Side chains at a nanobody's interface with a BRCT domain

The target, a BRCT domain-containing protein from a Candidatus Nealsonbacteria bacterium: MIRNLKKLGLRFKSERQIPKRTFLKGKTFVFTGELAFITRQEAETKVRKLGGHPSSSVSKRTDFVIAGKNPGSKYKKAQKLGVKIISEQEFLNMISKESTGLMPISK

The starting nanobody: QVQLQESGGGLVQPGGSLRLSCAASGDTSGINAVGWYRQAPGHQRELVAVKTTGGIPYYTESVKGRFTISRDNARKMVYLQMNSLKPEDTAVYYCNAPKNRGPGYPEDYDQYWGQGTQVTVSS

The predicted pose of the binder on its target:
């Protein structure tokens, strides 16, 4: 009945949740167009706090382009380069998984 | 073409709870996310929560673990359950819905807002 949690390597930790500061580590984000819920500056700040890199230009190394209303040339460049384009809603859902700290287990 | 109406605000003591409701009427097709904002006197309006269709809700840091947004699409209702209320939560609360004009990217939408409901947290 008695368990030695240190010997089992059990850490009540990141196996069931993603660490906050590394959630977006190595990911590059470009924002284009008008966002409906948050400002572009707020969105970029959230990316930085989660370990990601907001950028002002799109390249083949860009992981996500977040396209709001009336996006400009960055949207078209993302299409040309095959960079993944997501909506603000999809972006907010992505970062909300880190903010809740847990993934649902129910299946 | 969409109207939003909040209700459920009021006066409550610190630590208390309130449930805000937002009723939508009119043509709600193309509404795929709904949000709650709040504005205290002398402050800018700030986002509180967003619920996307099929997604995990987003919350601003100051309300995580205390507030729960939910949506009943059949009744065209959005709710904000507010628990463990603090004086800092005192504000006018607004529901908000961007309505897409058509499918696809880039998105093209109009913003719709309710008139607001007052929440006051005071001993």
């Amino acid at each position: 009945m008695i368990r030695n949690l240190k010997k089992l390597g059990l850490r009540f930790k990141s196996e069931r949740q993603i660490p906050k500061r590394t959630f977006l580590k190595g990911k590059t984000f470009v924002f284009t167009g008008e966002l409906a819920f948050i400002t572009r500056q707020e969105a970029e700040t959230k990316v930085r706090k989660l370990g990601g890199h907001p950028s002002s230009s799109v390249s083949k190394r860009t992981d996500f382009v977040i396209a709001g209303k009336n996006p400009g040339s960055k949207y078209k460049k993302a299409q040309k380069l095959g960079v993944k384009i997501i909506s603000e809603q999809e972006f907010l859902n992505m970062i909300s998984k880190e903010s809740t700290g847990l993934m649902p287990i129910s299946k | 073409q969409v109207q939003l109406q909040e209700s459920g605000g009021g006066l409550v003591q610190p630590g208390g709870s309130l449930r805000l409701s937002c009723a939508a009427s009119g043509d709600t097709s193309g509404i795929n996310a709904v949000g709650w904002y709040r504005q205290a006197p002398g402050h800018q309006r700030e986002l509180v929560a967003v619920k996307t269709t099929g997604g995990i809700p987003y919350y601003t840091e100051s309300v995580k673990g205390r507030f729960t947004i939910s949506r009943d699409n059949a009744r065209k209702m959005v709710y904000l359950q507010m628990n463990s209320l603090k004086p800092e939560d005192t504000a006018v609360y607004y529901c908000n819905a961007p309505k897409n004009r058509g499918p696809g990217y880039p998105e093209d939408y109009d913003q719709y807002w309710g008139q607001g409901t007052q929440v006051t947290v005071s001993s």

The site spans the target's Ala36–Phe37 loop, its Gln89–Lys97 helical stretch and a loop around Lys69. Numbering is sequential along each chain, without an antibody scheme. Every structure and outcome here is a computer prediction, unconfirmed by experiment. Each round makes replacements in the template, the best nanobody so far, and is compared with it.

1. Problem: What follows from Gly54→Phe in CDR2 with Glu107→Tyr and Tyr109→Thr in CDR3? Solution: The variant underperforms in silico and is dropped. It has no reliable pose. Tyr109 had hydrogen-bonded to the target's backbone at Glu34 and Ala36, which short threonine may not reach, but no replacement can be singled out.

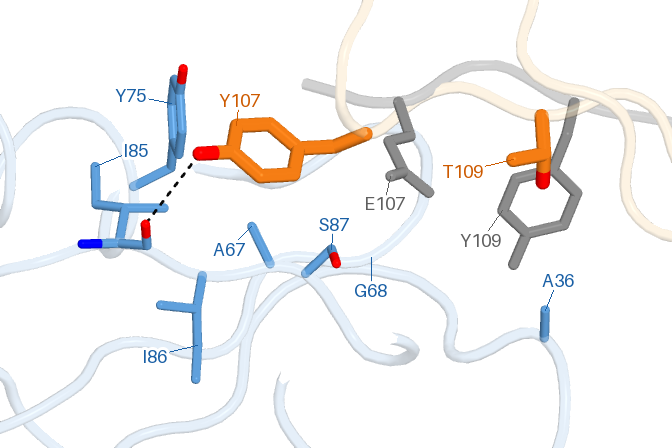
Glu107→Tyr and Tyr109→Thr near target Ala36, Tyr75 and Ser87, with old side chains gray, new ones orange and target residues blue. In every panel, a dashed line is a polar contact in that particular model; a bond that most other predictions lack is treated as absent in the text.

2. Problem: How does Pro98→Phe in CDR3 fare? Solution: It is predicted to bind better and becomes the template. Both residues touch target Ala36 and Phe37, but an aromatic ring probably covers this nonpolar patch more fully. The binder's Leu47 also reaches target Ile38, while its Tyr109 gives up two hydrogen bonds.

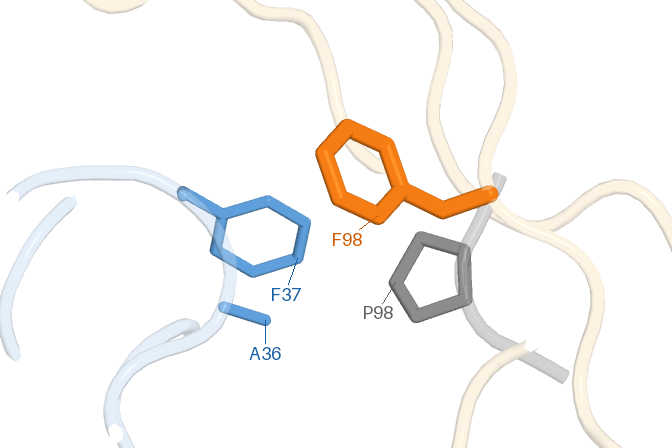
Pro98→Phe beside target Ala36 and Phe37.

3. Problem: And Phe98→Val at the same position? Solution: The modelled interface deteriorates, so Phe98 stays. Valine keeps target Phe37 but loses Ala36, suggesting that a greasy side chain also needs the right size and shape.

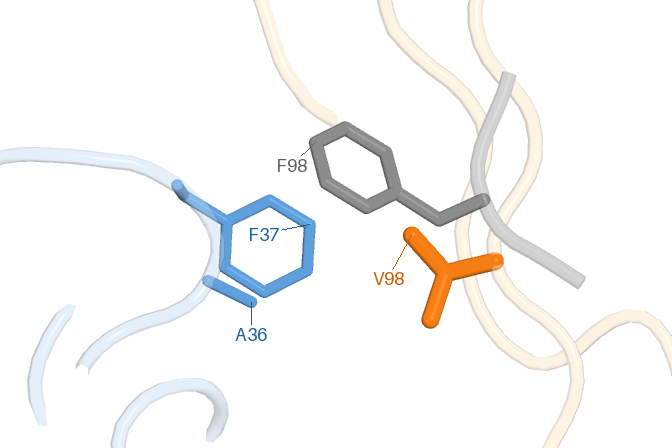
Phe98→Val with target Ala36 and Phe37.

4. Problem: What does Thr52→Asn do in CDR2? Solution: Predicted binding worsens, and threonine remains. Asparagine adds hydrogen bonds to target Asn93 and the Gln89 backbone, but lacks threonine's contact with Phe37. Polar groups pay to shed water, so new hydrogen bonds may not repay lost nonpolar packing.

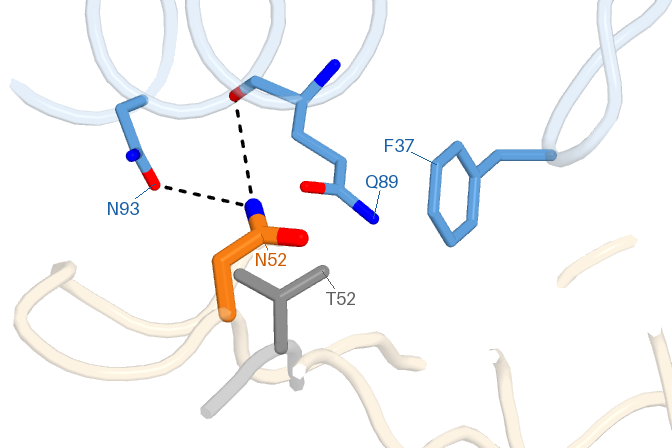
Thr52→Asn among target Phe37, Gln89 and Asn93.

5. Problem: What comes of Ile56→Phe in CDR2? Solution: It outperforms the template in silico and is kept. Either residue lies against target Ser96 and Lys97, with a backbone hydrogen bond to Asn93. The ring may bury more surface, but these unchanged contacts do not explain the gain.

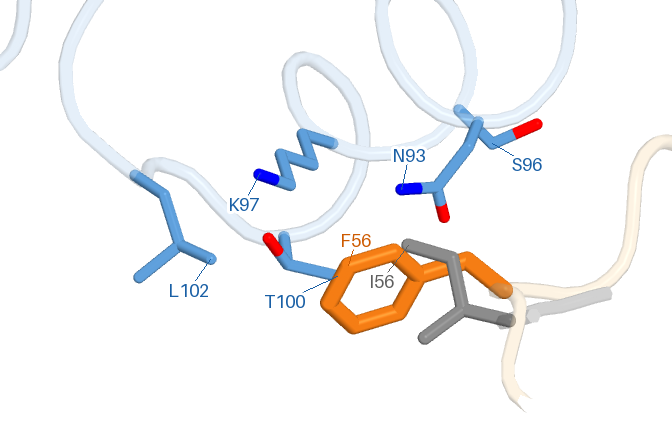
Ile56→Phe near target Asn93, Ser96 and Lys97.

6. Problem: How do Tyr58→Phe in CDR2, Glu107→Tyr and Tyr109→Thr act together? Solution: The combination is predicted to bind worse and is set aside. Phe58 adds contact with target Lys46, and Tyr107 reaches Tyr75. However, Thr109 only grazes target Ala36, where tyrosine covered Ala36 and Phe37. CDR2 also loses backbone hydrogen bonds to target Asn93 and Ser96, and the binder's Glu61 loses its salt bridge to Lys46. Any of these could contribute.

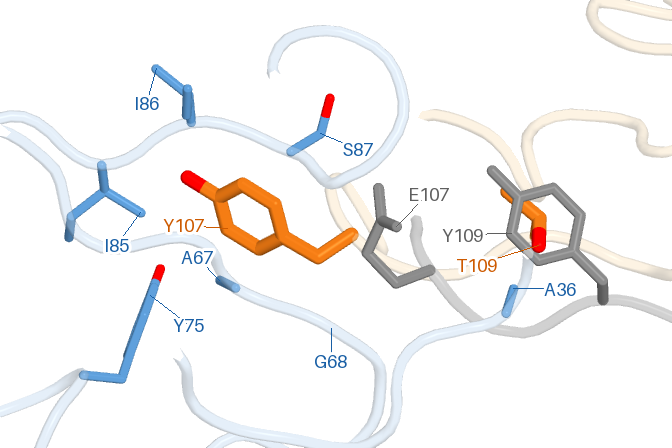
Glu107→Tyr and Tyr109→Thr with target Ala36, Gly68 and Tyr75.

7. Problem: What about Phe56→Leu and Pro57→Phe in CDR2, with Arg101→Leu in CDR3? Solution: The modelled interface improves, and all three enter the template. The pose shifts, setting Leu56 against target Gln89, Leu92 and Asn93, while Phe57 finds no stable partner. Arg101 had been close to the like-charged target Lys69, whereas Leu101 rests on Phe37. Trading repulsion for nonpolar contact plausibly helps, though the credit cannot be divided.

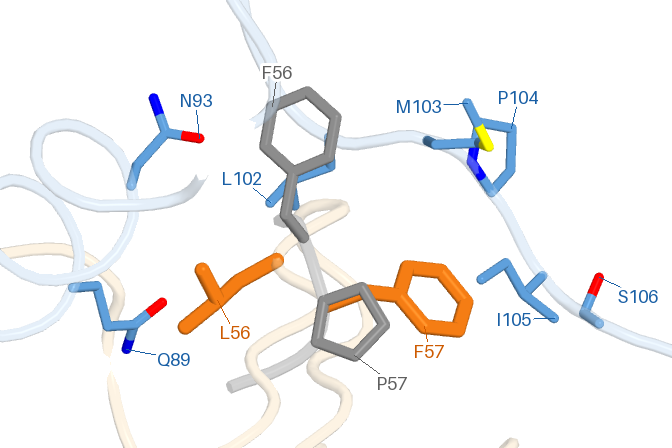
Phe56→Leu and Pro57→Phe with target Gln89, Asn93 and Leu102.

8. Problem: Where do Leu56→Gln, Phe98→Leu and, in CDR3, Gly102→Asp lead? Solution: Predicted binding is far worse, and the template stands. No dependable pose emerges. The replacements add polarity beside target Leu92, remove the ring beside Phe37 and put a charge on a residue whose backbone bonded to Gln89. Their separate effects are unresolved here.

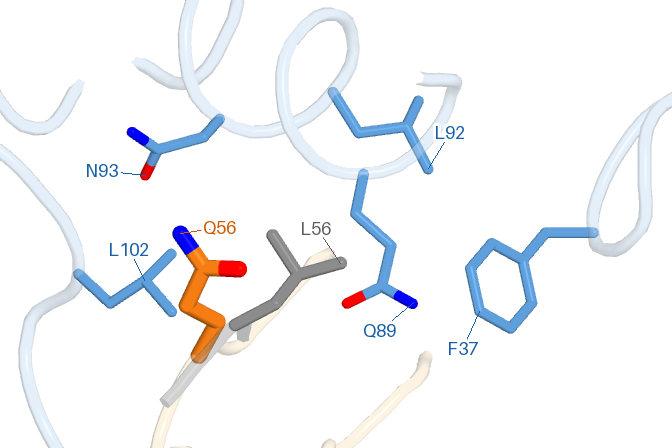
Leu56→Gln laid onto the template's pose, near target Gln89, Leu92 and Asn93.

9. Problem: What is the effect of Leu56→Val? Solution: Valine underperforms in silico and is not adopted. The pose moves, and of leucine's target partners, Gln89, Leu92 and Asn93, only Asn93 remains. Valine is probably too short to span this face of the helix.

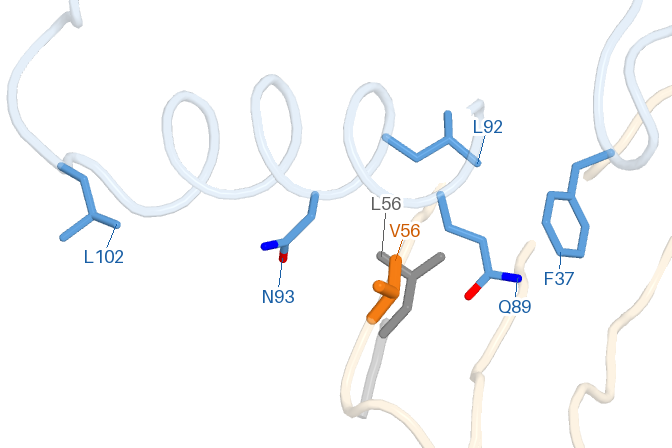
Leu56→Val with target Gln89, Leu92 and Asn93.

10. Problem: How does the interface respond to Tyr59→Lys in CDR2? Solution: Predicted binding is about the same, so Tyr59 stays. Neither side chain touches the target consistently, which may explain the tolerance. A new hydrogen bond from binder Thr52 to target Gln89 brings no clear benefit.

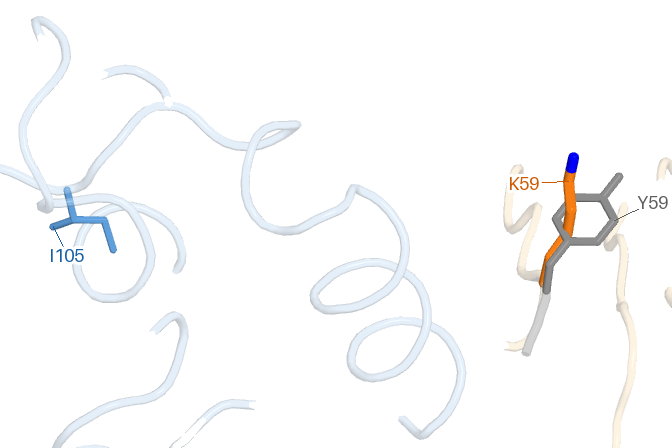
Tyr59→Lys with target Ile105.

11. Problem: What does Leu56→Gln do alone? Solution: The modelled interface deteriorates, and leucine is retained. Glutamine still meets target Gln89 and Asn93 but loses Leu92, and new contacts from the binder's Phe57 and Tyr58 do not compensate. Together with the valine result, this suggests a preference for both reach and nonpolar character.

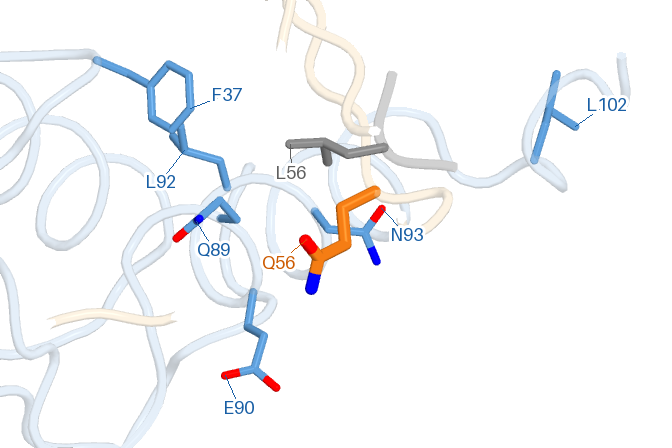
Leu56→Gln beside target Gln89, Leu92 and Asn93.

12. Problem: What happens with Val50→Met in CDR2? Solution: Methionine is predicted to bind better and joins the template. Valine touched only target Phe37, while methionine also reaches Gln89 and Leu92. Its long, flexible side chain seems to fill the space between the target's loop and helix. The binder's Leu56 meanwhile exchanges target Leu92 for Glu90.

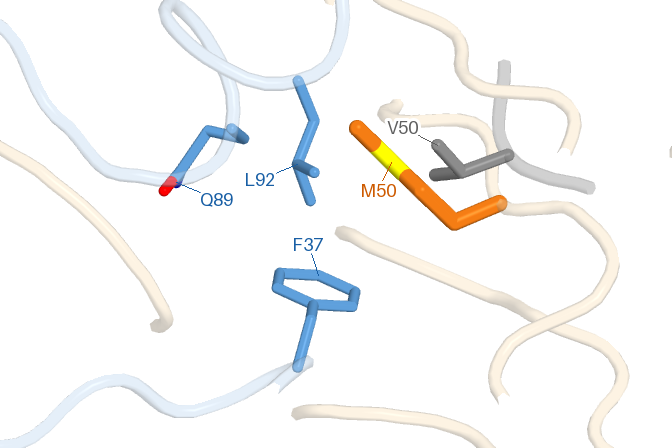
Val50→Met among target Phe37, Gln89 and Leu92.

13. Problem: How do the reversions Met50→Val and Phe57→Pro fare alongside Glu107→Tyr? Solution: They underperform by a wide margin in silico and are discarded. In a shifted pose, Val50 loses target Gln89 and Leu92, and Pro57 lacks phenylalanine's contact with Lys97. Tyr107 settles against target Gly68 and Tyr75. Losing methionine likely matters, given round 12, but may not be the whole cause.

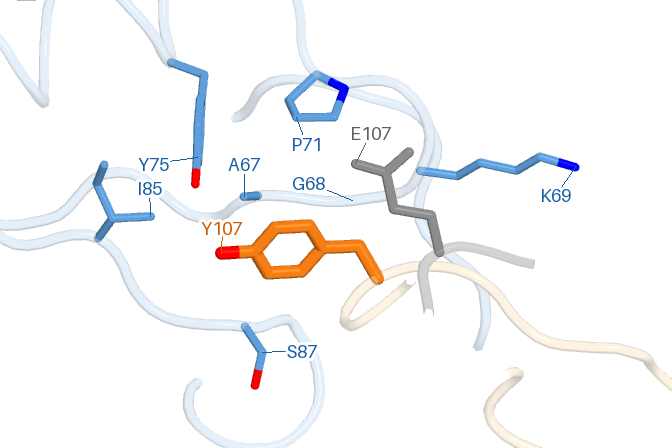
Glu107→Tyr near target Gly68, Tyr75 and Ser87, with the template laid onto the new pose.

14. Problem: What results from Tyr59→Asn with Glu107→Phe and Gln111→Val in CDR3? Solution: The modelled interface holds roughly level, and the template is unchanged. Asn59 preserves a backbone hydrogen bond to target Ser96, and Val111 loses only a glancing contact with Ala36. Phe107 gains packing on target Pro71 and Tyr75, but as the pose shifts, binder Leu47 leaves Phe37. Gains and losses may cancel.

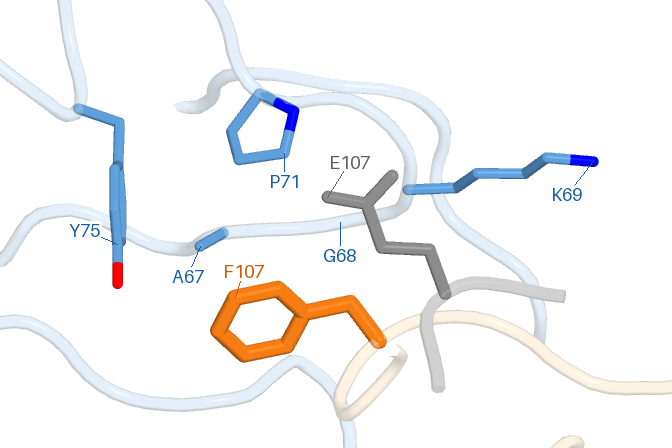
Glu107→Phe near target Pro71 and Tyr75, with the template laid onto the new pose.

15. Problem: What does Phe98→Glu bring? Solution: It is predicted to bind far worse, so phenylalanine remains. The variant has no trustworthy pose. A carboxylate is costly to bury, and the nonpolar side chains of target Ala36 and Phe37 presumably offer it no compensation.

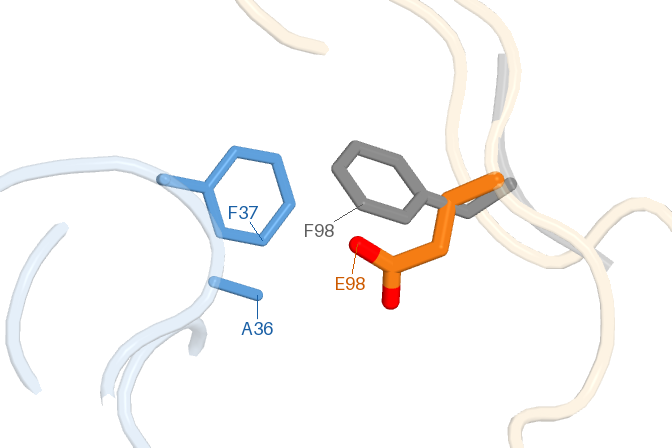
Phe98→Glu laid onto the template's pose, beside target Ala36 and Phe37.

16. Problem: What difference does Gly102→Tyr make? Solution: Performance in silico barely moves, and glycine stays. Both residues merely brush target Gln89, so the ring apparently finds little to cover. A new salt bridge from binder Glu61 to target Lys20 yields no evident gain.

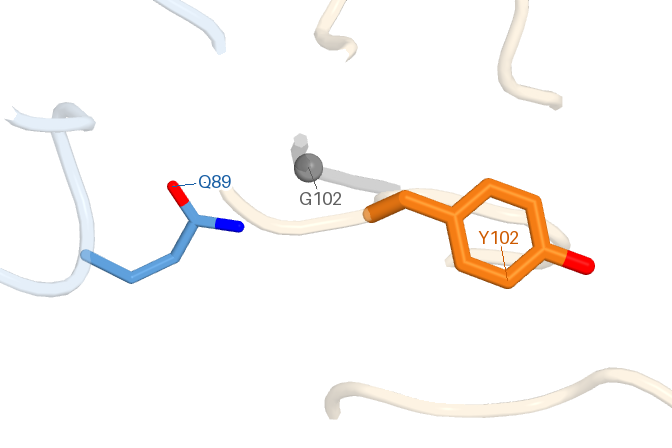
Gly102→Tyr near target Gln89.

The best design comes from round 12 and differs from the start by Val50→Met, Ile56→Leu, Pro57→Phe, Pro98→Phe and Arg101→Leu. It has a confidently modelled interface and is predicted to bind far better than the starting nanobody.

Its sequence: QVQLQESGGGLVQPGGSLRLSCAASGDTSGINAVGWYRQAPGHQRELVAMKTTGGLFYYTESVKGRFTISRDNARKMVYLQMNSLKPEDTAVYYCNAFKNLGPGYPEDYDQYWGQGTQVTVSS

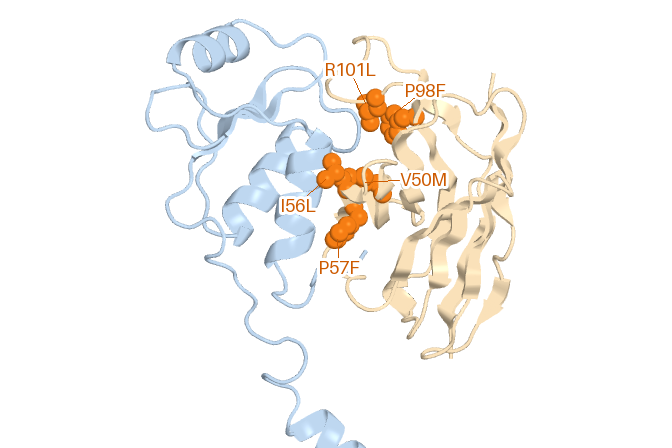
The final complex, with the target pale blue, the binder pale orange and side chains that differ from the start as orange spheres.

For this target, the predictions favor nonpolar cover around its Phe37. The binder supplies an aromatic ring at 98 and a long, flexible side chain at 50 that also reaches target Gln89 and Leu92. Its Leu47 and Leu101 add to this cover, and its Tyr37 hydrogen-bonds to the target's Phe37 backbone. Along the target's helix, a sizeable hydrophobic residue is favored at binder position 56, while Tyr58 lies on target Leu92 and Ile95 and the CDR2 backbone bonds to Asn93 and Ser96.

The predictions disfavor valine or glutamate at binder position 98, valine or glutamine at 56, and asparagine at 52. Tyrosine at 107 and threonine at 109 appear only in unfavorable combinations, so their individual effects remain uncertain. Positions 59 and 102 tolerate some change without a predicted gain.